Side-chain replacements in a minibinder against a bacterial N-acetyltransferase

The target is UDP-4-amino-4,6-dideoxy-N-acetyl-beta-L-altrosamine N-acetyltransferase from Pseudomonadota, or possibly one domain of it. The site is a helical surface that mixes nonpolar side chains with small polar and acidic ones.

Target sequence: MSTSESLTIRPMRSADLGAVLAWRNRPEVRHCMFTDHEISLEEHTKWFSKMSNDASRRLLIVEDREVPLGFVNYSNVTPGAISDWGFYAAADAPRGSGKRLGAVAIAFAFESLKLHKICGQALDFNEKSIRMHLSLGFTREGVLRDQHLKNGFYHDLICFGLLRSEYHIANTPPYRYEA

Starting minibinder, 63 residues: SEDNRDFYEMSLSYIAFFRNQAGADARMIAELMRALADFRENGDDARSSLNSLLDKYHRELFQ

This is the structural model for those sequences.
């Protein structure tokens, strides 16, 4: 199993559209999102076109050699920014790919995007995302009670933050950015 | 026309992706390529039909 120089992070391209839509609409991913809405191809296509033209946004794919590990996005991106991130794994990603995906995405955010802070959020039942944020070194910064209504139930929103000063490059597997 | 060029390229990318999926067959791809050609010829008048067909087959391949 490859663990070093084989990892890349790159912009999402049109060629990724079908795959990313399929990953996003998988029940285990979709049911953990803020809405349960299954994204139509038209919605996804319009979203990509809009986001690709927005300099404050980054849509990214992380790969191990040429096997996708998952999708990452950042919002409010400018040097020194306090930015929000979101991510989900590729359908066929090997076990453990979420942590590798997250580690590379964090390294890119601090080293290349020059962010000050990364903010993450998870609904209270999303145990996998909560554990993943903590394992990646995020601090749990708060709980917003009954902040989100989904499928007739109110859910808490768990808030996470990671500061540039808390990031340790030694904990990141080697990777390349491919523009 | 730049929007239409972008949509054409994204549609072609969807079709290329579908062709590599296990559930794809030649009839599906031929239908999609005809819809793409109709969009190339007719622009906005054919856009909705192409969107619908792309969405239909994506759902069939991944539902």
């Amino acid at each position: 199993m490859s663990t070093s120089e084989s990892l890349t992070i790159r912009p999402m391209r049109s060629a990724d559209l079908g795959a990313v839509l399929a990953w996003r609409n998988r029940p285990e991913v979709r049911h953990c999102m803020f809405t349960d809405h299954e994204i139509s191809l038209e919605e996804h296509t319009k979203w990509f076109s809009k986001m690709s033209n927005d300099a404050s946004r980054r849509l990214l794919i992380v790969e191990d050699r040429e096997v996708p590990l998952g999708f990452v996005n950042y919002s409010n991106v400018t040097p020194g920014a306090i930015s929000d991130w979101g991510f989900y794994a590729a359908a066929d990603a090997p076990r453990g790919s979420g942590k590798r995906l997250g580690a590379v995405a964090i390294a890119f955010a601090f080293e290349s995007l020059k962010l000050h802070k990364i903010c993450g959020q998870a609904l209270d039942f999303n145990e996998k995302s909560i554990r993943m944020h903590l394992s990646l070194g995020f601090t749990r910064e708060g709980v917003l009670r009954d902040q989100h209504l989904k499928n007739g139930f109110y859910h808490d929103l768990i808030c996470f933050g990671l500061l540039r000063s808390e990031y340790h490059i030694a904990n990141t597997p080697p990777y390349r950015y491919e523009a | 026309s730049e929007d239409n060029r972008d949509f054409y390229e994204m549609s072609l990318s969807y079709i290329a992706f579908f062709r590599n999926q296990a559930g794809a067959d030649a009839r599906m791809i031929a239908e999609l390529m005809r819809a793409l050609a109709d969009f190339r010829e007719n622009g906005d008048d054919a856009r909705s039909s192409l969107n619908s067909l792309l969405d239909k087959y994506h759902r069939e391949l991944f539902q």

At the start, binder helix 1 lies against target residues including Leu17, Gly18, Thr45 and Phe48, while binder helix 3 covers the area around target Ala22, Leu41 and Glu42. All structures and effects on binding here are computed predictions, not measurements. Each mutant is made from, and compared with, the working design, meaning the best one so far. Replacements always refer to the binder.

1. Q: What does F17W do in helix 1? A: It gives a large predicted loss. Binder Phe17 rests against target Gly18 and Ala19, whereas the mutant cannot be placed reliably on the target. Such small residues let a ring come close to the target backbone, and the larger indole may not fit there. The starting sequence remains the working design.

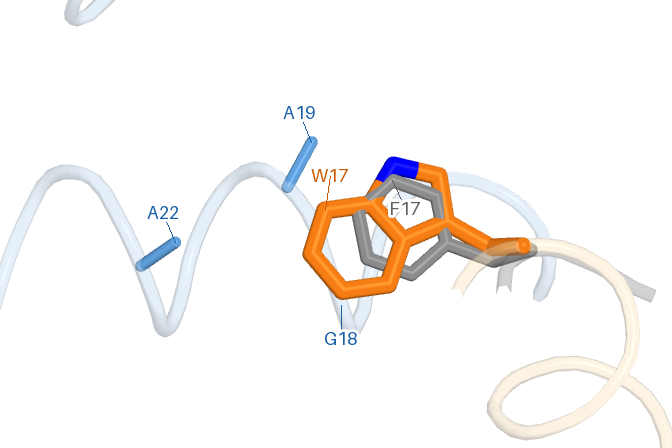
F17W beside target Gly18, Ala19 and Ala22, with the old side chain gray, the new one orange and target residues blue. Only one of the repeated predictions is pictured each time, with dashes for its possible hydrogen bonds; the description keeps to bonds found in a majority of the models.

2. Q: How does R59Y in helix 3 fare? A: The mutant is predicted to bind far more weakly. Binder Arg59 forms a salt bridge with target Glu38, which neutral tyrosine cannot do. With no dependable model of the new complex, it is unclear whether the missing charge or the added ring is responsible.

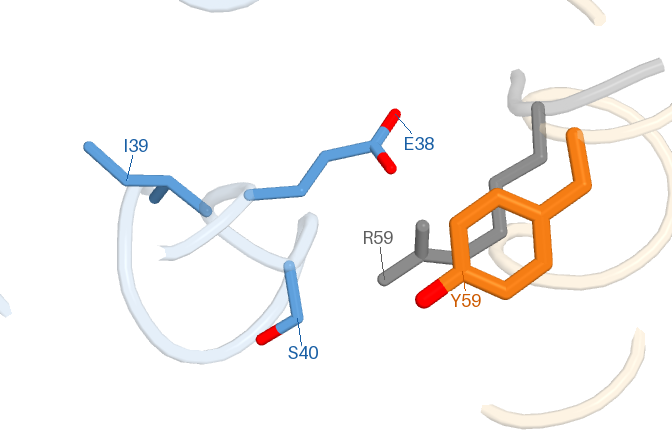
R59Y with target Glu38, Ile39 and Ser40.

3. Q: What follows from M10V+Y14M+R59T? A: A large predicted loss follows. Binder Met10 lies against target Leu17, Thr45 and Phe48. Binder Tyr14 touches target Leu17, Gly18 and Leu41 and hydrogen-bonds to Thr45. The replacements shorten the first side chain, take the ring and hydroxyl from the second, and remove the charge facing target Glu38. The mutant's placement is uncertain, and no single replacement can be blamed.

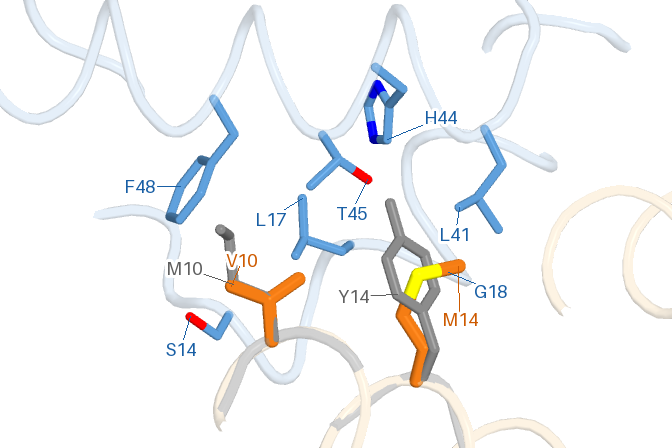
Y14M and M10V laid onto the working design's pose, near target Leu17, Leu41, Thr45 and Phe48.

4. Q: What is the effect of Y14W in helix 1? A: It is predicted to be severely damaging. Tryptophan is aromatic too, but it is wider and lacks tyrosine's hydroxyl. No trustworthy arrangement emerges, so it is only an inference that tyrosine has the shape needed to fit among target Leu17, Gly18 and Leu41 while bonding to Thr45.

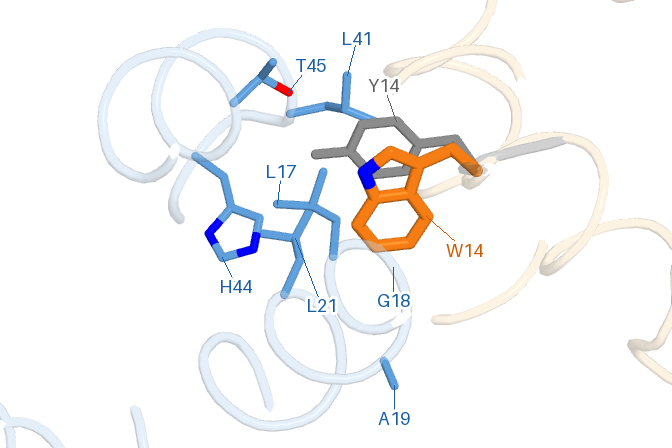
Y14W laid onto the working design's pose, near target Leu17, Gly18, Leu41 and Thr45.

5. Q: What happens with Q63F at the binder's C-terminus? A: Much weaker binding is predicted. Binder Gln63 sits in the tail beyond helix 3 and only grazes target Glu38. With phenylalanine there, the binder has no well-defined position on the target. So faint an original contact does not explain so large an effect.

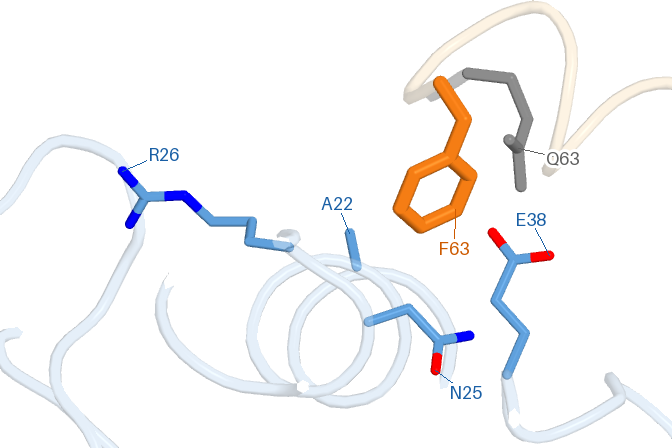
Q63F with target Ala22, Asn25, Arg26 and Glu38.

6. Q: How does M10S in helix 1 compare with the working design? A: It brings a large predicted loss. Methionine's long, flexible, nonpolar side chain spans target Leu17, Thr45 and Phe48. Serine is probably too short and polar to cover that patch, although the mutant's own contacts cannot be assigned with confidence.

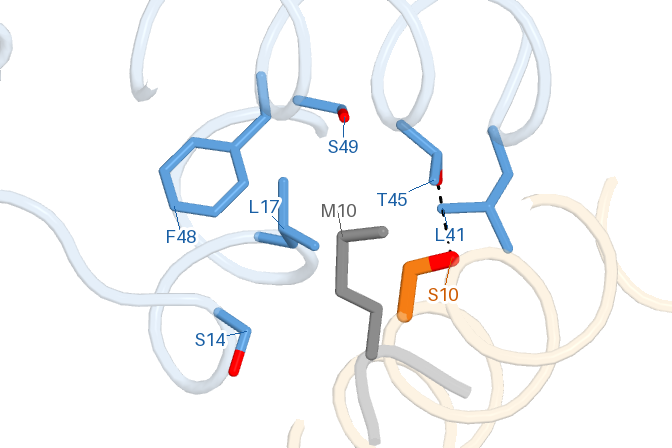
M10S with target residues including Leu17, Thr45 and Phe48.

7. Q: What does R59Q do? A: It is predicted to be very damaging. Glutamine keeps a fairly long polar side chain but has no charge to pair with target Glu38. Both neutral residues tried alone here give up that pairing, yet neither yields a reliable complex, so the salt bridge itself is not established as the cause.

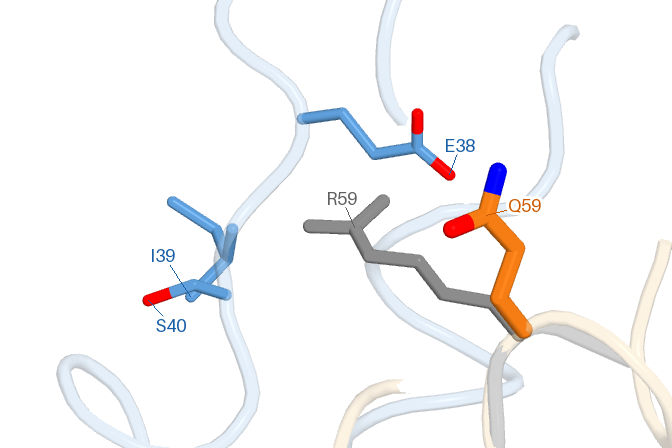
R59Q laid onto the working design's pose, near target Glu38, Ile39 and Ser40.

8. Q: What comes of H58T in helix 3? A: The mutant is predicted to bind much more weakly. Binder His58 hydrogen-bonds to the backbone of target Gly18 and nestles among Gly18, Leu21, Ala22 and Leu41. The mutant's geometry is unresolved, but short, branched threonine probably cannot match a ring that offers both a packing face and a well-placed polar atom.

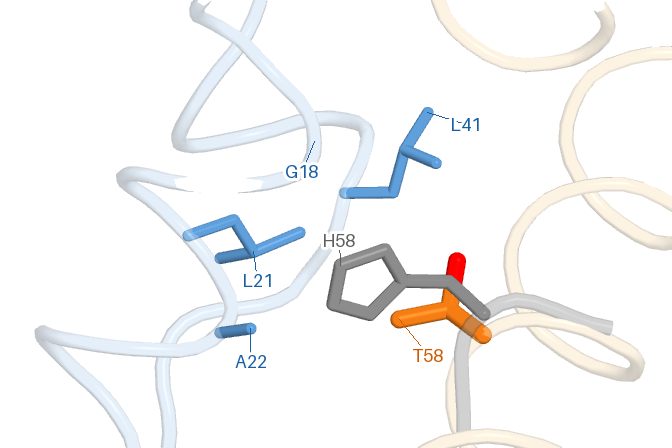
H58T with target Gly18, Leu21, Ala22 and Leu41.

9. Q: How does N51L in helix 3 fare? A: It gives a predicted gain. Binder Asn51 lies against target Glu42, and Leu51 keeps the same partner. Leucine may suit the nonpolar stem of the glutamate, and it also favors a helix more than asparagine does, though the contacts cannot separate these explanations. N51L enters the working design.

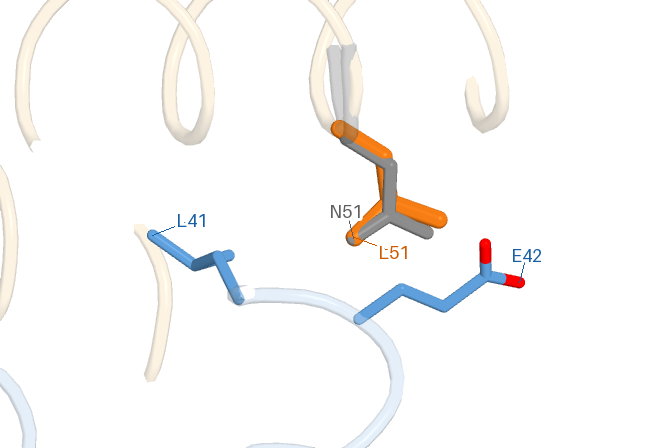
N51L with target Leu41 and Glu42.

10. Q: What is the effect of M10D+D55E+Q63G? A: The result is a large predicted loss. Aspartate at binder position 10 would put a charge against target Leu17 and Phe48. Glutamate lengthens binder Asp55, which touches target Leu41 and hydrogen-bonds to its backbone, while binder Gln63 has no lasting contact to lose. Either acidic replacement could be harmful, but the mutant docks ambiguously and the three effects cannot be separated.

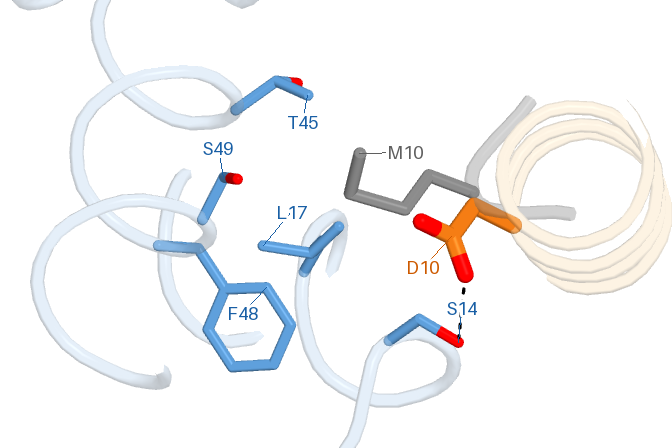
M10D with target Ser14, Leu17, Thr45, Phe48 and Ser49.

11. Q: What happens with D55Y in helix 3? A: Binding is predicted to be far weaker. The compact carboxylate of binder Asp55 is well suited to accepting a hydrogen bond from the backbone of target Leu41. A bulky ring probably cannot approach in the same way, though no firm model shows where it goes.

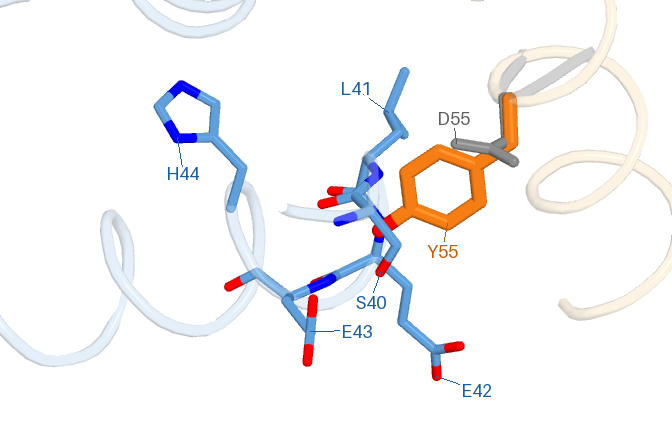
D55Y laid onto the working design's pose, near target Ser40 through His44.

12. Q: What does M10F do? A: It is predicted to be highly damaging. Phenylalanine keeps the position nonpolar, yet the binder no longer settles convincingly on the site. The patch formed by target Leu17, Thr45 and Phe48 appears to select for shape as well, accepting a flexible chain more readily than a rigid ring.

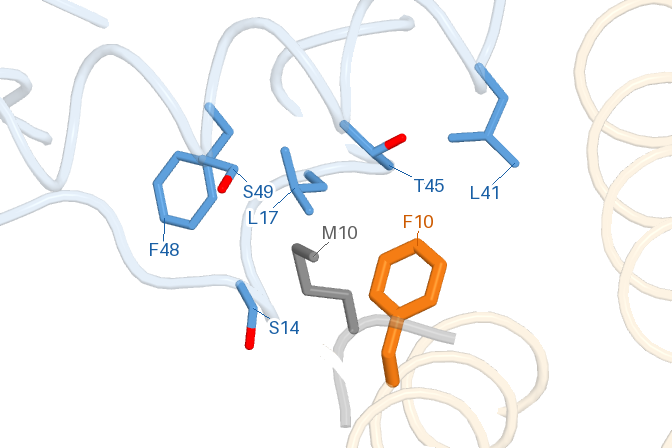
M10F with target residues including Leu17, Thr45 and Phe48.

13. Q: What follows from L51I+R59Y+F62I, all in helix 3? A: Together they cause a large predicted loss. Binder Ile51 touches target Leu41 as well as Glu42, and binder Ile62 still meets target Ala22. However, binder Tyr59 finds no steady partner in place of target Glu38. The unchanged binder His58 also loses its backbone hydrogen bond and its packing with target Gly18 and Ala22. That disturbance may be the main cost, but it cannot be traced to one replacement.

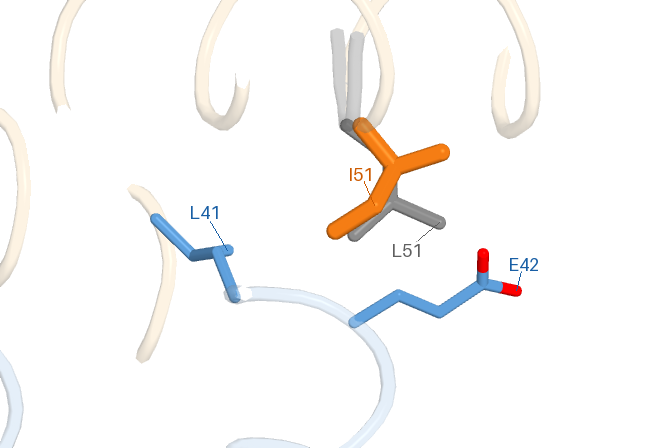
L51I with target Leu41 and Glu42.

14. Q: What comes of S13G in helix 1? A: The mutant is predicted to bind more tightly. Binder Ser13 rests on target Ser14, whereas glycine only brushes target Ser14 and Ala15. Elsewhere, binder Met10 gains contact with target Ser49, so removing the side chain may let helix 1 seat more favorably. Binder Arg59 loses its salt bridge to target Glu38, suggesting that this pairing is dispensable. S13G joins N51L in the working design.

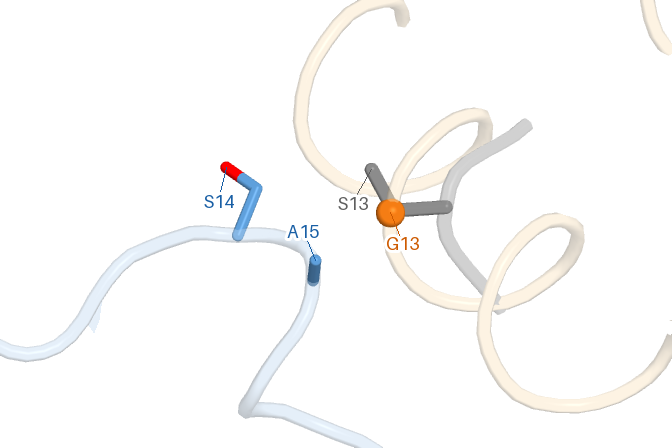
S13G with target Ser14 and Ala15.

15. Q: How does E2K+F62V+Q63G fare? A: It is predicted to be advantageous. Binder Glu2, early in helix 1, has no regular partner, but the longer Lys2 hydrogen-bonds to target Asn53. Binder Val62 keeps the contact with target Ala22 using a smaller side chain, and binder position 63 remains unengaged. The new bond plausibly contributes, though no mutant tests it alone. All three replacements are carried forward.

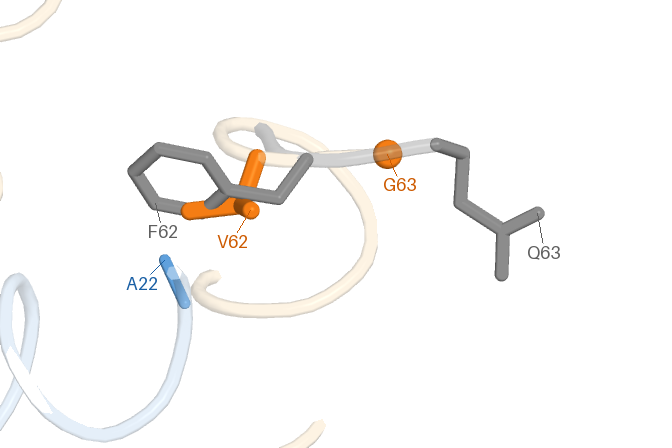
F62V and Q63G with target Ala22.

16. Q: What is the effect of Y14T+F17Y+L51A? A: A large loss is predicted. Binder Thr14 touches target Gly18 and bonds to its backbone, but gives up tyrosine's contacts with target Leu17, Leu41 and Thr45. Binder Tyr17 shifts to target Ala19 and Ala22, and binder Ala51 scarcely reaches target Glu42. Binder Phe7 also leaves target Thr45, while binder Met10 trades target Thr45 and Phe48 for Leu41. The combination seems to move helix 1 off part of its patch.

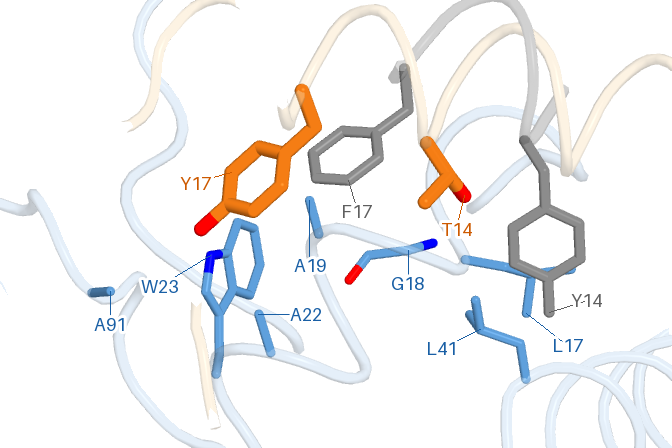
Y14T and F17Y with target residues including Leu17, Gly18, Ala19, Ala22 and Leu41.

17. Q: What happens with M10N? A: The mutant is predicted to bind far more weakly. Like methionine, binder Asn10 touches target Leu17, Thr45 and Phe48. It also hydrogen-bonds to target Ser14 and Ser49, and binder Tyr14 gains packing against target Thr45. The contacts alone do not explain the loss. Possibly the new bonds fail to repay the cost of taking an amide out of water and setting it against nonpolar residues.

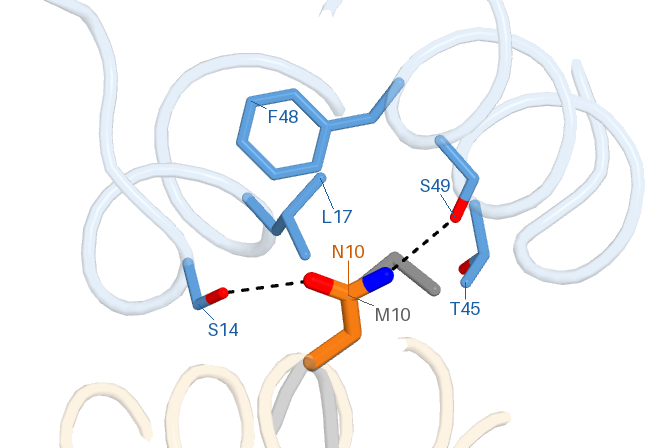
M10N with target Ser14, Leu17, Thr45, Phe48 and Ser49.

18. Q: What does F17S do? A: It gives a predicted loss. The ring of binder Phe17 covers target Gly18 and Ala19, while serine makes only glancing contact with target Ala15 and Gly18. Taken with F17W, this suggests a preferred size: serine covers too little, and tryptophan may be too bulky. The working design keeps Phe17.

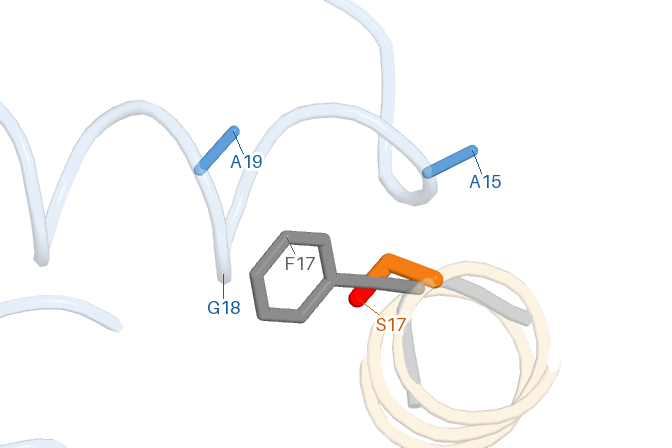
F17S with target Ala15, Gly18 and Ala19.

The best design overall is mutant 15, which carries E2K+S13G+N51L+F62V+Q63G relative to the start. It is predicted to bind far more tightly than the starting design, and its interface is modelled with confidence.

Final sequence: SKDNRDFYEMSLGYIAFFRNQAGADARMIAELMRALADFRENGDDARSSLLSLLDKYHRELVG

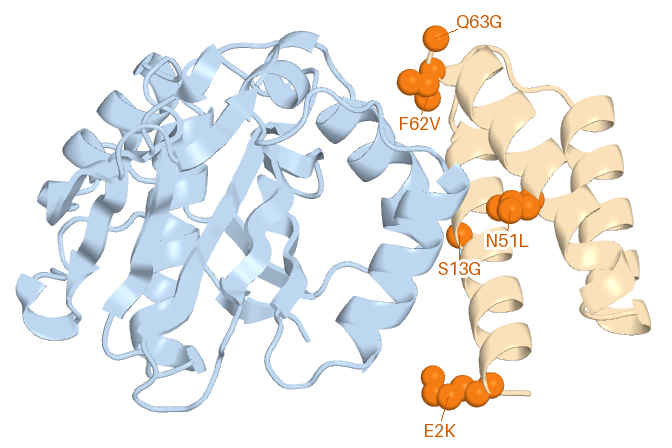
The whole final complex, with the target pale blue, the binder pale orange and side chains that differ from the start as orange spheres.

What does this target want from a binder? On binder helix 1, the predictions favor flexible, nonpolar Met10 against target Leu17, Thr45, Phe48 and Ser49. They also favor binder Tyr14, which combines ring packing with a hydrogen bond to target Thr45, and binder Phe17 over target Gly18 and Ala19. On helix 3, they favor His58 bonded to the backbone of target Gly18, compact Asp55 beside target Leu41, and Leu51 against target Glu42. Binder Phe7 and Leu54 add packing but are never varied.

Around this core, the predictions favor glycine at binder position 13 and, as a set, Lys2, Val62 and Gly63. They also favor keeping binder Arg59, even though its salt bridge does not persist. They argue against polar or aromatic residues at binder position 10, tryptophan at 14 or 17, serine at 17, threonine at 58, and aromatic rings at 55 or 63. An added contact or hydrogen bond is not enough for a predicted gain if it disturbs the core or puts a polar group on the nonpolar patch.